The starting design is a 63-residue minibinder that lays a short N-terminal strand and two helices against its target, a bacterial protein of the nuclear transport factor 2 family. All structures and binding effects here are computed, not measured, and may be mistaken.

Target sequence: MQEDELLEHLRSLEMELHRFETRADPKRLAQLLPPDFVEFSRSGRRYSLCDVLAEFSAPGAVLERIHSERFELAEVGDGVALLTYLSAHEDAAGAHYRWSLRSSMWLKVGSGWQMRFHQGTPEDGGEIA

Starting binder: SFYYSSSLSGSELSEKRRAYRRWYNKAKERFKERHGDVPIPPKDPKQRLEFLRILLEVEEELN

Modelled complex:
């Protein structure tokens, strides 16, 4: 797969993980996140796959549109890709806030890819959740 | 703290969220039946894997 094609493919998978419908689909989520998945959130908390699956176990979680841009890909090993981008929340007026630097390590597993690691960092001293 | 987009409308979203909680609670009950009063989500890696297995079991039964 050409690097531009891989970038587009992994960007698409990353954006799929921004959707409630995917996060609330345990079968699909397990296809995209391995059992040893780790996230360091922008608020400084460590998340496992079990923590991700618990996110919608209680009422009241807020859903907002996720904006993402400036995706860049670096293949750092055979079947190991680092994807970086900027994300923001989008309010009802279309304003972007809570800008975050994002990094994801994607691993090739069989014919597909899984996100082994994700980290968010507040952009340039931005708001912390 | 990463919020998520959805294309579902109010009542459709509410129903999907309720279904998710029902599924999750059933998995919690089954895990408790098999492993006792262990914190959920589990912090021990082996119990995390077992809880994930149970979550997928219950999902298959409900679908």
């Amino acid at each position: 797969m050409q690097e531009d094609e891989l970038l587009e493919h992994l960007r698409s998978l990353e954006m799929e993980l921004h959707r409630f419908e995917t996060r609330a689909d345990p079968k699909r989520l397990a296809q995209l996140l391995p059992p040893d998945f780790v996230e360091f959130s922008r608020s400084g908390r460590r998340y496992s796959l079990c923590d991700v699956l618990a996110e919608f176990s209680a009422p009241g979680a807020v859903l907002e549109r996720i904006h993402s841009e400036r995706f860049e890909l670096a293949e750092v090993g055979d079947g190991v890709a680092l994807l970086t981008y900027l994300s923001a929340h989008e309010d009802a007026a279309g304003a972007h806030y809570r800008w975050s630097l994002r990094s994801s390590m994607w691993l090739k597993v069989g014919s597909g890819w899984q996100m082994r690691f994700h980290q968010g960092t507040p952009e340039d001293g931005g708001e912390i959740a | 703290s990463f919020y998520y987009s959805s294309s579902l409308s109010g009542s459709e979203l509410s129903e999907k969220r309720r279904a998710y909680r029902r599924w999750y609670n059933k998995a919690k009950e089954r895990f408790k039946e098999r492993h006792g009063d262990v914190p959920i989500p589990p912090k021990d890696p082996k119990q995390r894997l077992e809880f994930l297995r149970i979550l997928l079991e219950v999902e298959e039964e409900l679908n």

The binder's strand and the loop after it run alongside the target's His18 to Glu21 and Glu64 to Ile66. Its first helix crosses the target's Phe20, Phe56 and Ser57, and its second reaches Pro26, Pro35 and Cys50. Each step changes the template, meaning the best design so far, and is judged against it.

The first substitution is R48Q, in the second helix. The binder's Arg48 touches the target's Ser48 and Cys50 and lies near the target's Arg46. If R48Q is applied, predicted binding goes up, and the variant becomes the template. Gln48 keeps the Cys50 contact, and the likely benefit is that two positive charges no longer sit close together.

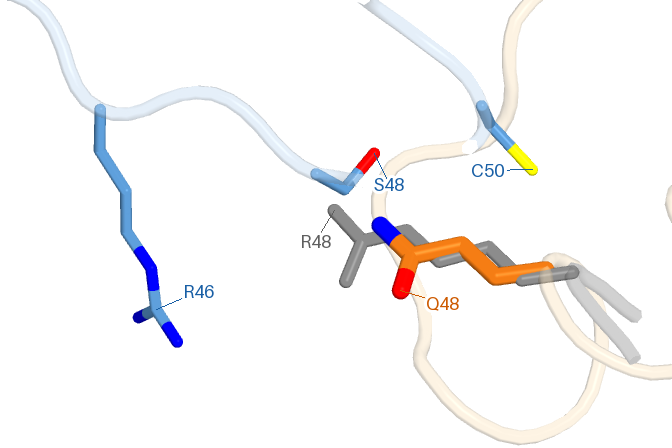
R48Q beside the target's Arg46, Ser48 and Cys50, with the old side chain in gray, the new one in orange and target residues in blue. In every panel, a dashed line is a polar contact in that particular model; the text follows the consensus of the predictions, so the two can differ.

Y20E changes the first helix, where the binder's Tyr20 rests on the target's Ala24 and Phe56 and hydrogen bonds to the backbone of Leu53. This substitution sharply weakens predicted binding and is dropped. The variant cannot be placed reliably on the target, so its contacts are unknown. Glutamate presumably brings a charge into a greasy patch while giving up the ring that covered it.

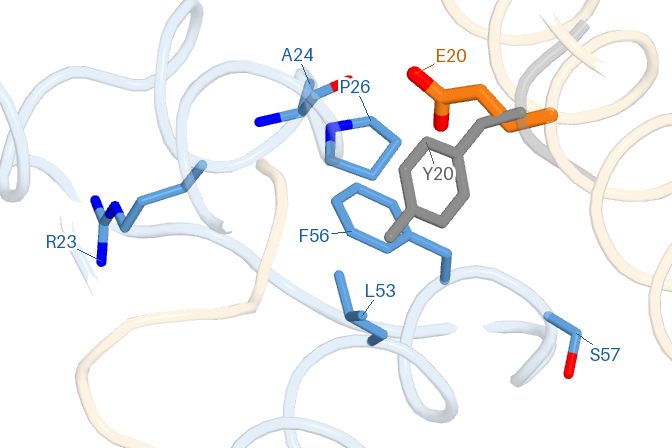
Y20E with the target's Ala24, Pro26, Leu53 and Phe56.

E59T alters a residue near the binder's C-terminus that leans on the target's Pro26. The variant's engagement with the target likely remains steady, and the template stays. Thr59 reaches both Pro26 and Lys27, while a few contacts elsewhere lapse. The glutamate's charge seems dispensable.

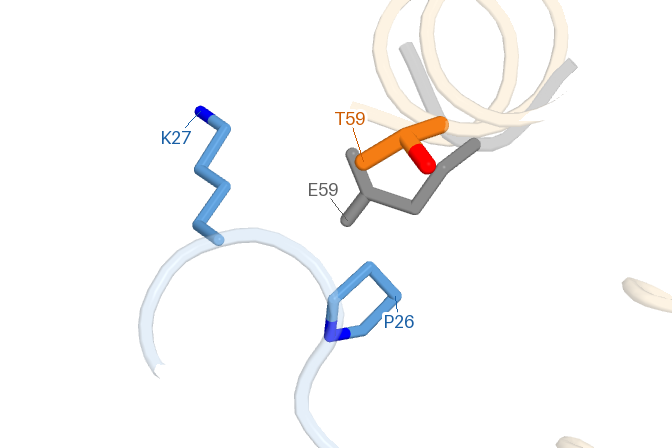
E59T next to the target's Pro26 and Lys27.

Y4N replaces a strand tyrosine that touches the target's Phe20 and Leu63. Following Y4N, the binder is predicted to bind about as strongly as before, so Tyr4 is kept. Asn4 loses Phe20 but retains Leu63 and forms a backbone hydrogen bond with the target's Glu64. Main-chain pairing needs no ring, which may explain the tolerance.

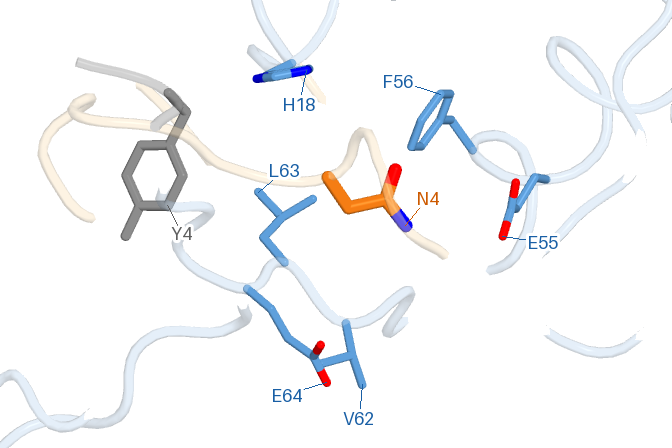
Y4N near the target's Phe56, Leu63 and Glu64, with the old binder overlaid on the new pose.

Y20V returns to the binder tyrosine that meets the target's Ala24, Phe56 and Leu53 backbone. If it is applied, computed binding falls steeply, and the template is unchanged. Val20 still touches Ala24 and Phe56, but the hydrogen bond is gone, and the binder's Leu52 loses the target's Pro35 and Cys50. Hydrophobicity alone appears insufficient, and valine is probably too small for the space.

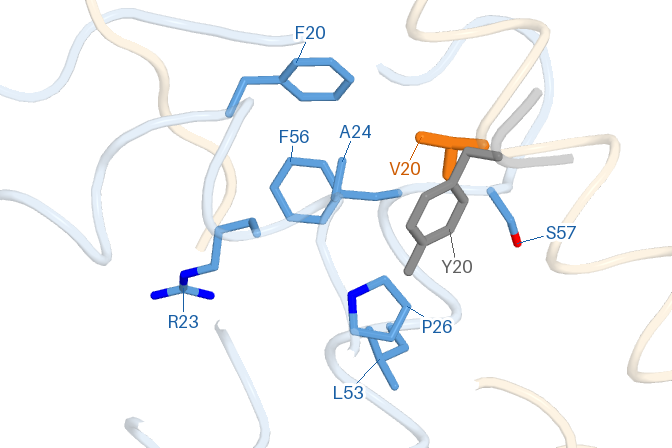
Y20V among the target's Ala24, Leu53, Phe56 and Ser57.

S5A/E59P/E60K changes both ends of the binder. In the template, Ser5 only grazes the target's Arg19 and Glu21, Glu59 touches Pro26, and Glu60 brushes Lys27. The combination weakens predicted binding and is set aside. Ala5 makes backbone hydrogen bonds with the target's His18, Phe20 and Glu64, and Lys60 reaches Pro26 and the Ala24 backbone, but Pro59 has no lasting contact. Proline may disturb the helix end, though the three effects cannot be separated.

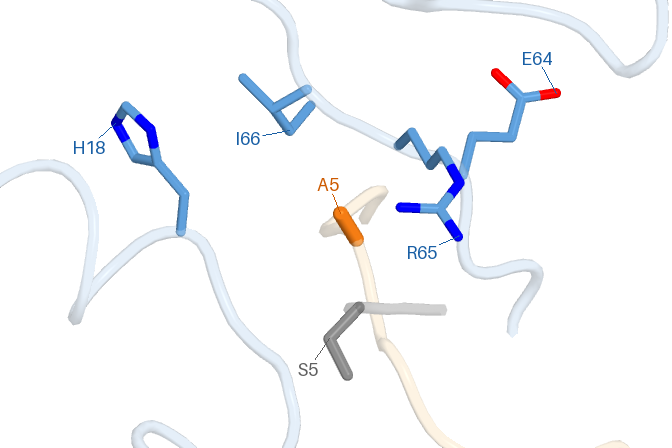
S5A with the target's His18, Glu64, Arg65 and Ile66, the old binder overlaid on the new pose.

P41F sits in the loop between the binder's helices, where Pro41 lies against the target's Cys50 and Ala54. This variant's engagement likely fades a great deal, so the proline stays. Phe41 keeps only Cys50, and the binder's Leu52 trades the target's Pro35, Leu49 and Cys50 for Pro26. A bulky ring in place of a compact, rigid proline seems to push the second helix out of position.

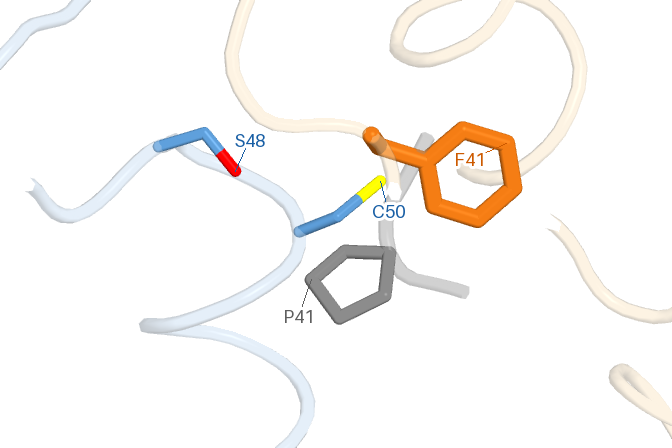
P41F near the target's Ser48 and Cys50, with the old binder overlaid on the new pose.

L52M changes that leucine itself, which is nestled among the target's Pro35, Leu49 and Cys50. Following L52M, the binder is expected to bind much more weakly, and the substitution is discarded. Met52 holds Leu49 and Cys50 and adds Leu53, but leaves Pro35. A flexible, unbranched chain may fit this hollow less well than a branched one.

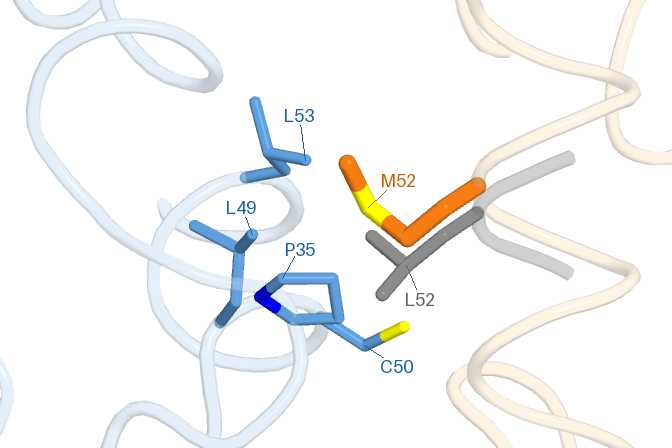
L52M among the target's Pro35, Leu49, Cys50 and Leu53.

S1R replaces the binder's first residue, which has only a faint contact with the target's Glu64. If S1R is applied, predicted binding stays roughly flat, and the template stands. Arg1 skims several target residues, including Glu39, Tyr47 and Glu55, without settling on any. A chain end is probably too mobile to profit from the opposite charges nearby.

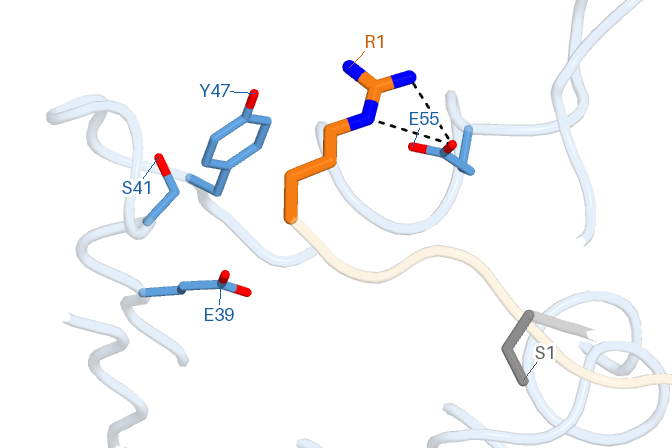
S1R near the target's Glu39, Ser41, Tyr47 and Glu55, with the old binder overlaid on the new pose.

L13R is in the first helix, where the binder's Leu13 meets the target's Phe20 and Leu63. It strengthens predicted binding and joins R48Q in the template. Arg13 touches the same residues, and the binder's Ser6 gains the target's Phe20, while some other contacts disappear. Arginine's long stem can cover a hydrophobic surface with its charged tip in water, but the contacts do not clearly explain the gain.

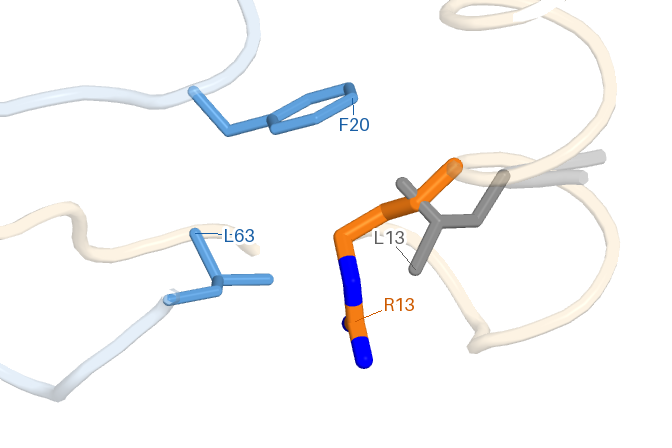
L13R against the target's Phe20 and Leu63.

S5I/Y20F/L49E spans three parts of the binder. Here Ser5 makes backbone hydrogen bonds with the target's His18 and Phe20, Tyr20 touches Ala24, Phe56 and Ser57 and bonds to the Leu53 backbone, and Leu49 touches Pro35. The variant's engagement likely intensifies, and all three substitutions are carried forward.

Ile5 preserves the backbone bonds and adds contacts with the target's His18, Arg19 and Ile66. The binder's new Phe20 gives up the hydrogen bond but spreads onto the target's Pro26 and Leu53, while Glu49 stays on Pro35. No single substitution can take the credit. Still, alongside Y20E and Y20V, this suggests that the ring at position 20 matters more than the hydroxyl.

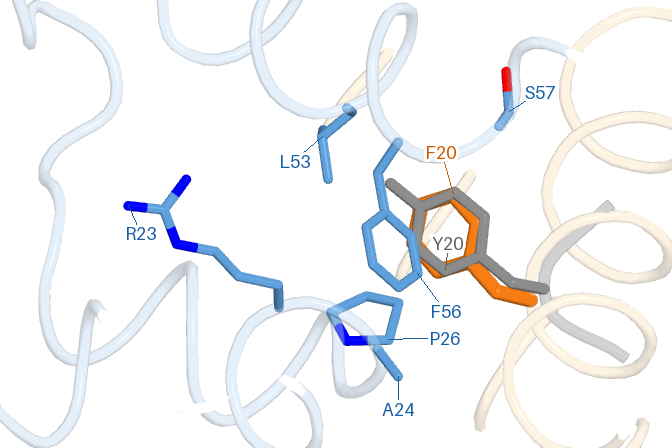
Y20F with the target's Ala24, Pro26, Leu53, Phe56 and Ser57.

L56Y enlarges a second-helix leucine that touches the target's Pro26, Lys27 and Ala30. Following L56Y, the modelled binder binds more weakly, so the leucine is retained. Tyr56 keeps only Ala30, and the binder's Phe20 also loses the target's Pro26. The ring may be too large to sit where leucine does.

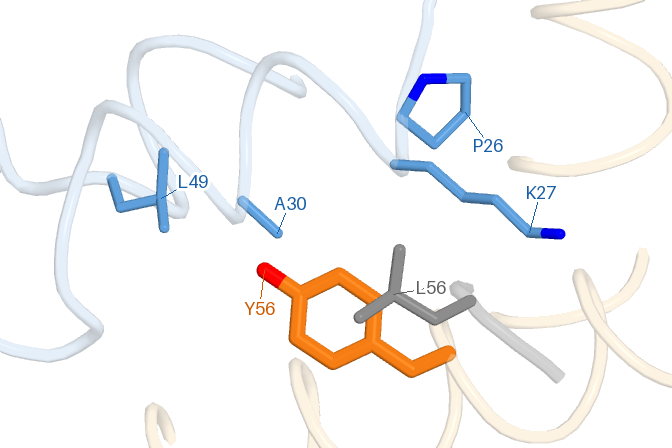
L56Y beside the target's Pro26, Lys27 and Ala30.

L52I revisits the binder leucine that contacts the target's Pro35, Leu49 and Cys50. If it is applied, computed binding hardly moves, and the template keeps Leu52. Isoleucine reaches the same target residues, including the Pro35 that methionine missed. This supports a preference for a branched aliphatic side chain.

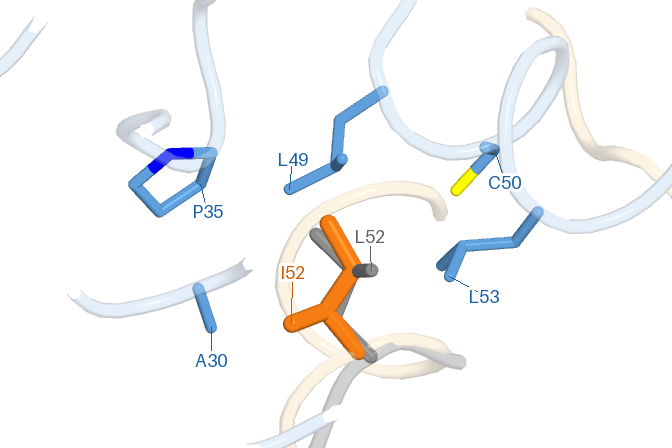
L52I among the target's Pro35, Leu49 and Cys50.

Q48I replaces the binder's Gln48, which touches the target's Cys50. It greatly weakens predicted binding and is not adopted. Ile48 actually reaches further, adding the target's Pro35 and Leu49, so its local contacts do not explain the loss. Farther away, the binder's Ile5 loses the target's His18 and its Arg21 loses a contact with Ser57, hinting at a shift in how the binder sits.

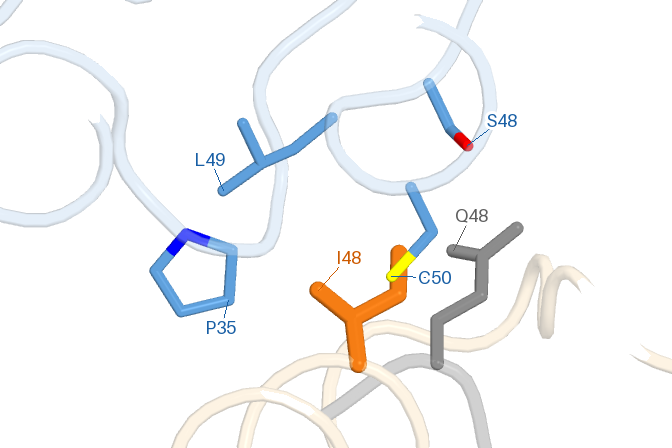
Q48I near the target's Pro35, Ser48, Leu49 and Cys50.

R17Q shortens a first-helix arginine that lies on the target's Phe20 and Phe56 and hydrogen bonds to the backbones of Phe56 and Ala58. The variant's engagement likely fades, and Arg17 stays. Gln17 preserves the hydrogen bonds and the Phe20 contact but no longer lies against the Phe56 side chain, which the binder's Phe2 also leaves. Arginine's length and flat, charged tip probably suit these aromatic neighbors better.

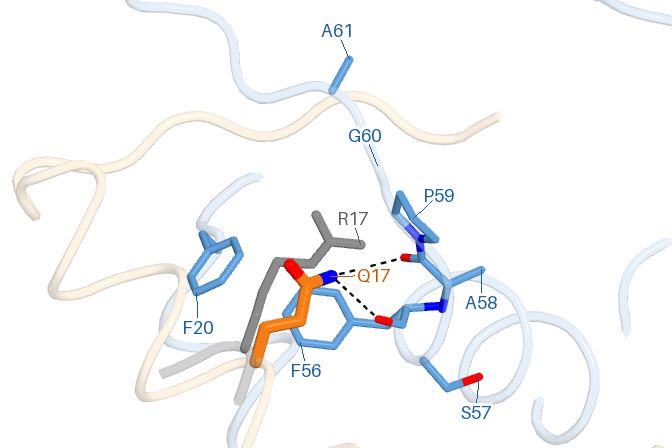
R17Q with the target's Phe20, Phe56 and Ala58.

F2K changes the strand, where the binder's Phe2 touches the target's Arg23, Phe56 and Leu63 and pairs through its backbone with Val62 and Glu64. Following F2K, the binder is predicted to bind about as strongly as before, and the template is unchanged. Lys2 trades those contacts for the target's Glu55 and sits near the like-charged Arg23. The binder's Tyr4 picks up the target's Arg23 and Phe56, which may compensate.

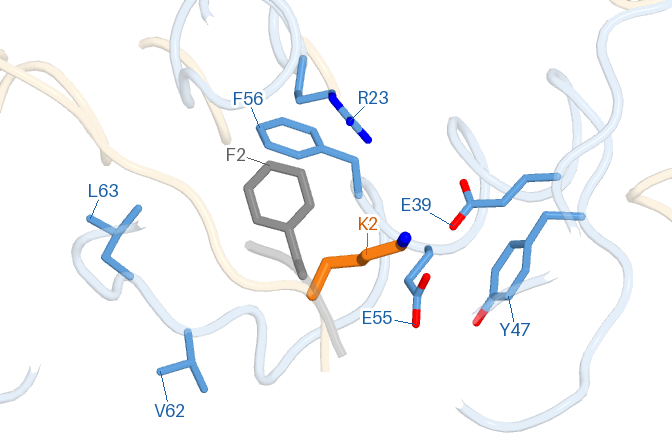
F2K near the target's Arg23, Glu55, Phe56 and Leu63.

L8H lies in the loop before the first helix, where the binder's Leu8 touches the target's Glu21. If L8H is applied, predicted binding drops sharply, and the substitution is left out. His8 still touches Glu21, but the binder's Tyr4 loses the target's Glu64 and Arg65, and its Ser1 loses a hydrogen bond to Glu55. Leucine may help shape the loop that positions the strand, though the local contact offers no explanation.

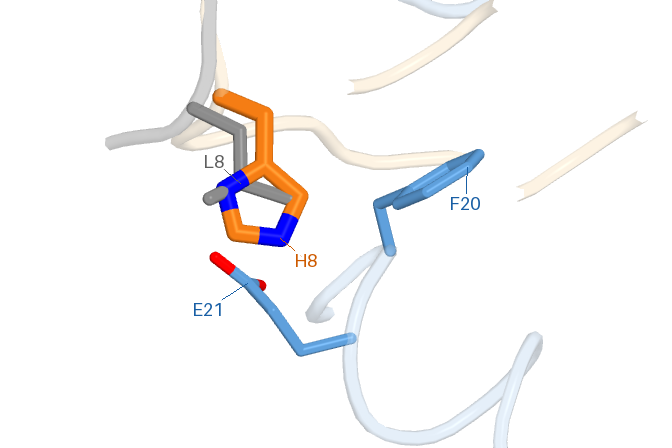
L8H beside the target's Phe20 and Glu21.

The best design overall is S5I/L13R/Y20F/R48Q/L49E. It is predicted to bind far better than the starting design, and its interface is modelled with confidence.

Final binder: SFYYISSLSGSERSEKRRAFRRWYNKAKERFKERHGDVPIPPKDPKQQEEFLRILLEVEEELN

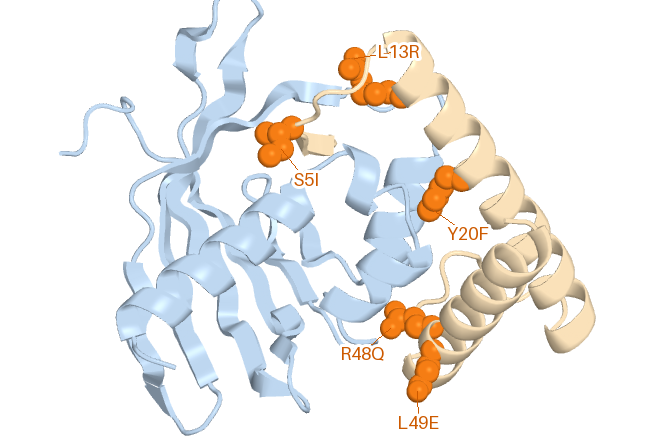
The final complex, with the target in pale blue, the binder in pale orange and the side chains that differ from the start as orange spheres.

The predictions favor a binder that covers the target's hydrophobic patches with closely fitting side chains. Binder position 20 wants an aromatic ring over the target's Ala24, Leu53 and Phe56, and does poorly with glutamate or valine. Around the target's Pro35 and Cys50, the binder fares best with proline at 41, leucine or isoleucine at 52, and neutral, polar glutamine at 48 in preference to arginine or isoleucine. Arginines at binder positions 13 and 17 suit the target's Phe20 region, and leucines are favored at 8 and 56.

The binder's strand pairs with the target through its backbone and tolerates the single changes tried at 1, 2 and 4, as the second helix does at 59. Ile5 and Glu49 are supported only as part of a combination. The predictions argue against rings in place of the binder's Leu8, Pro41 or Leu56, methionine at 52, glutamine at 17, and a positive charge next to the target's Arg46.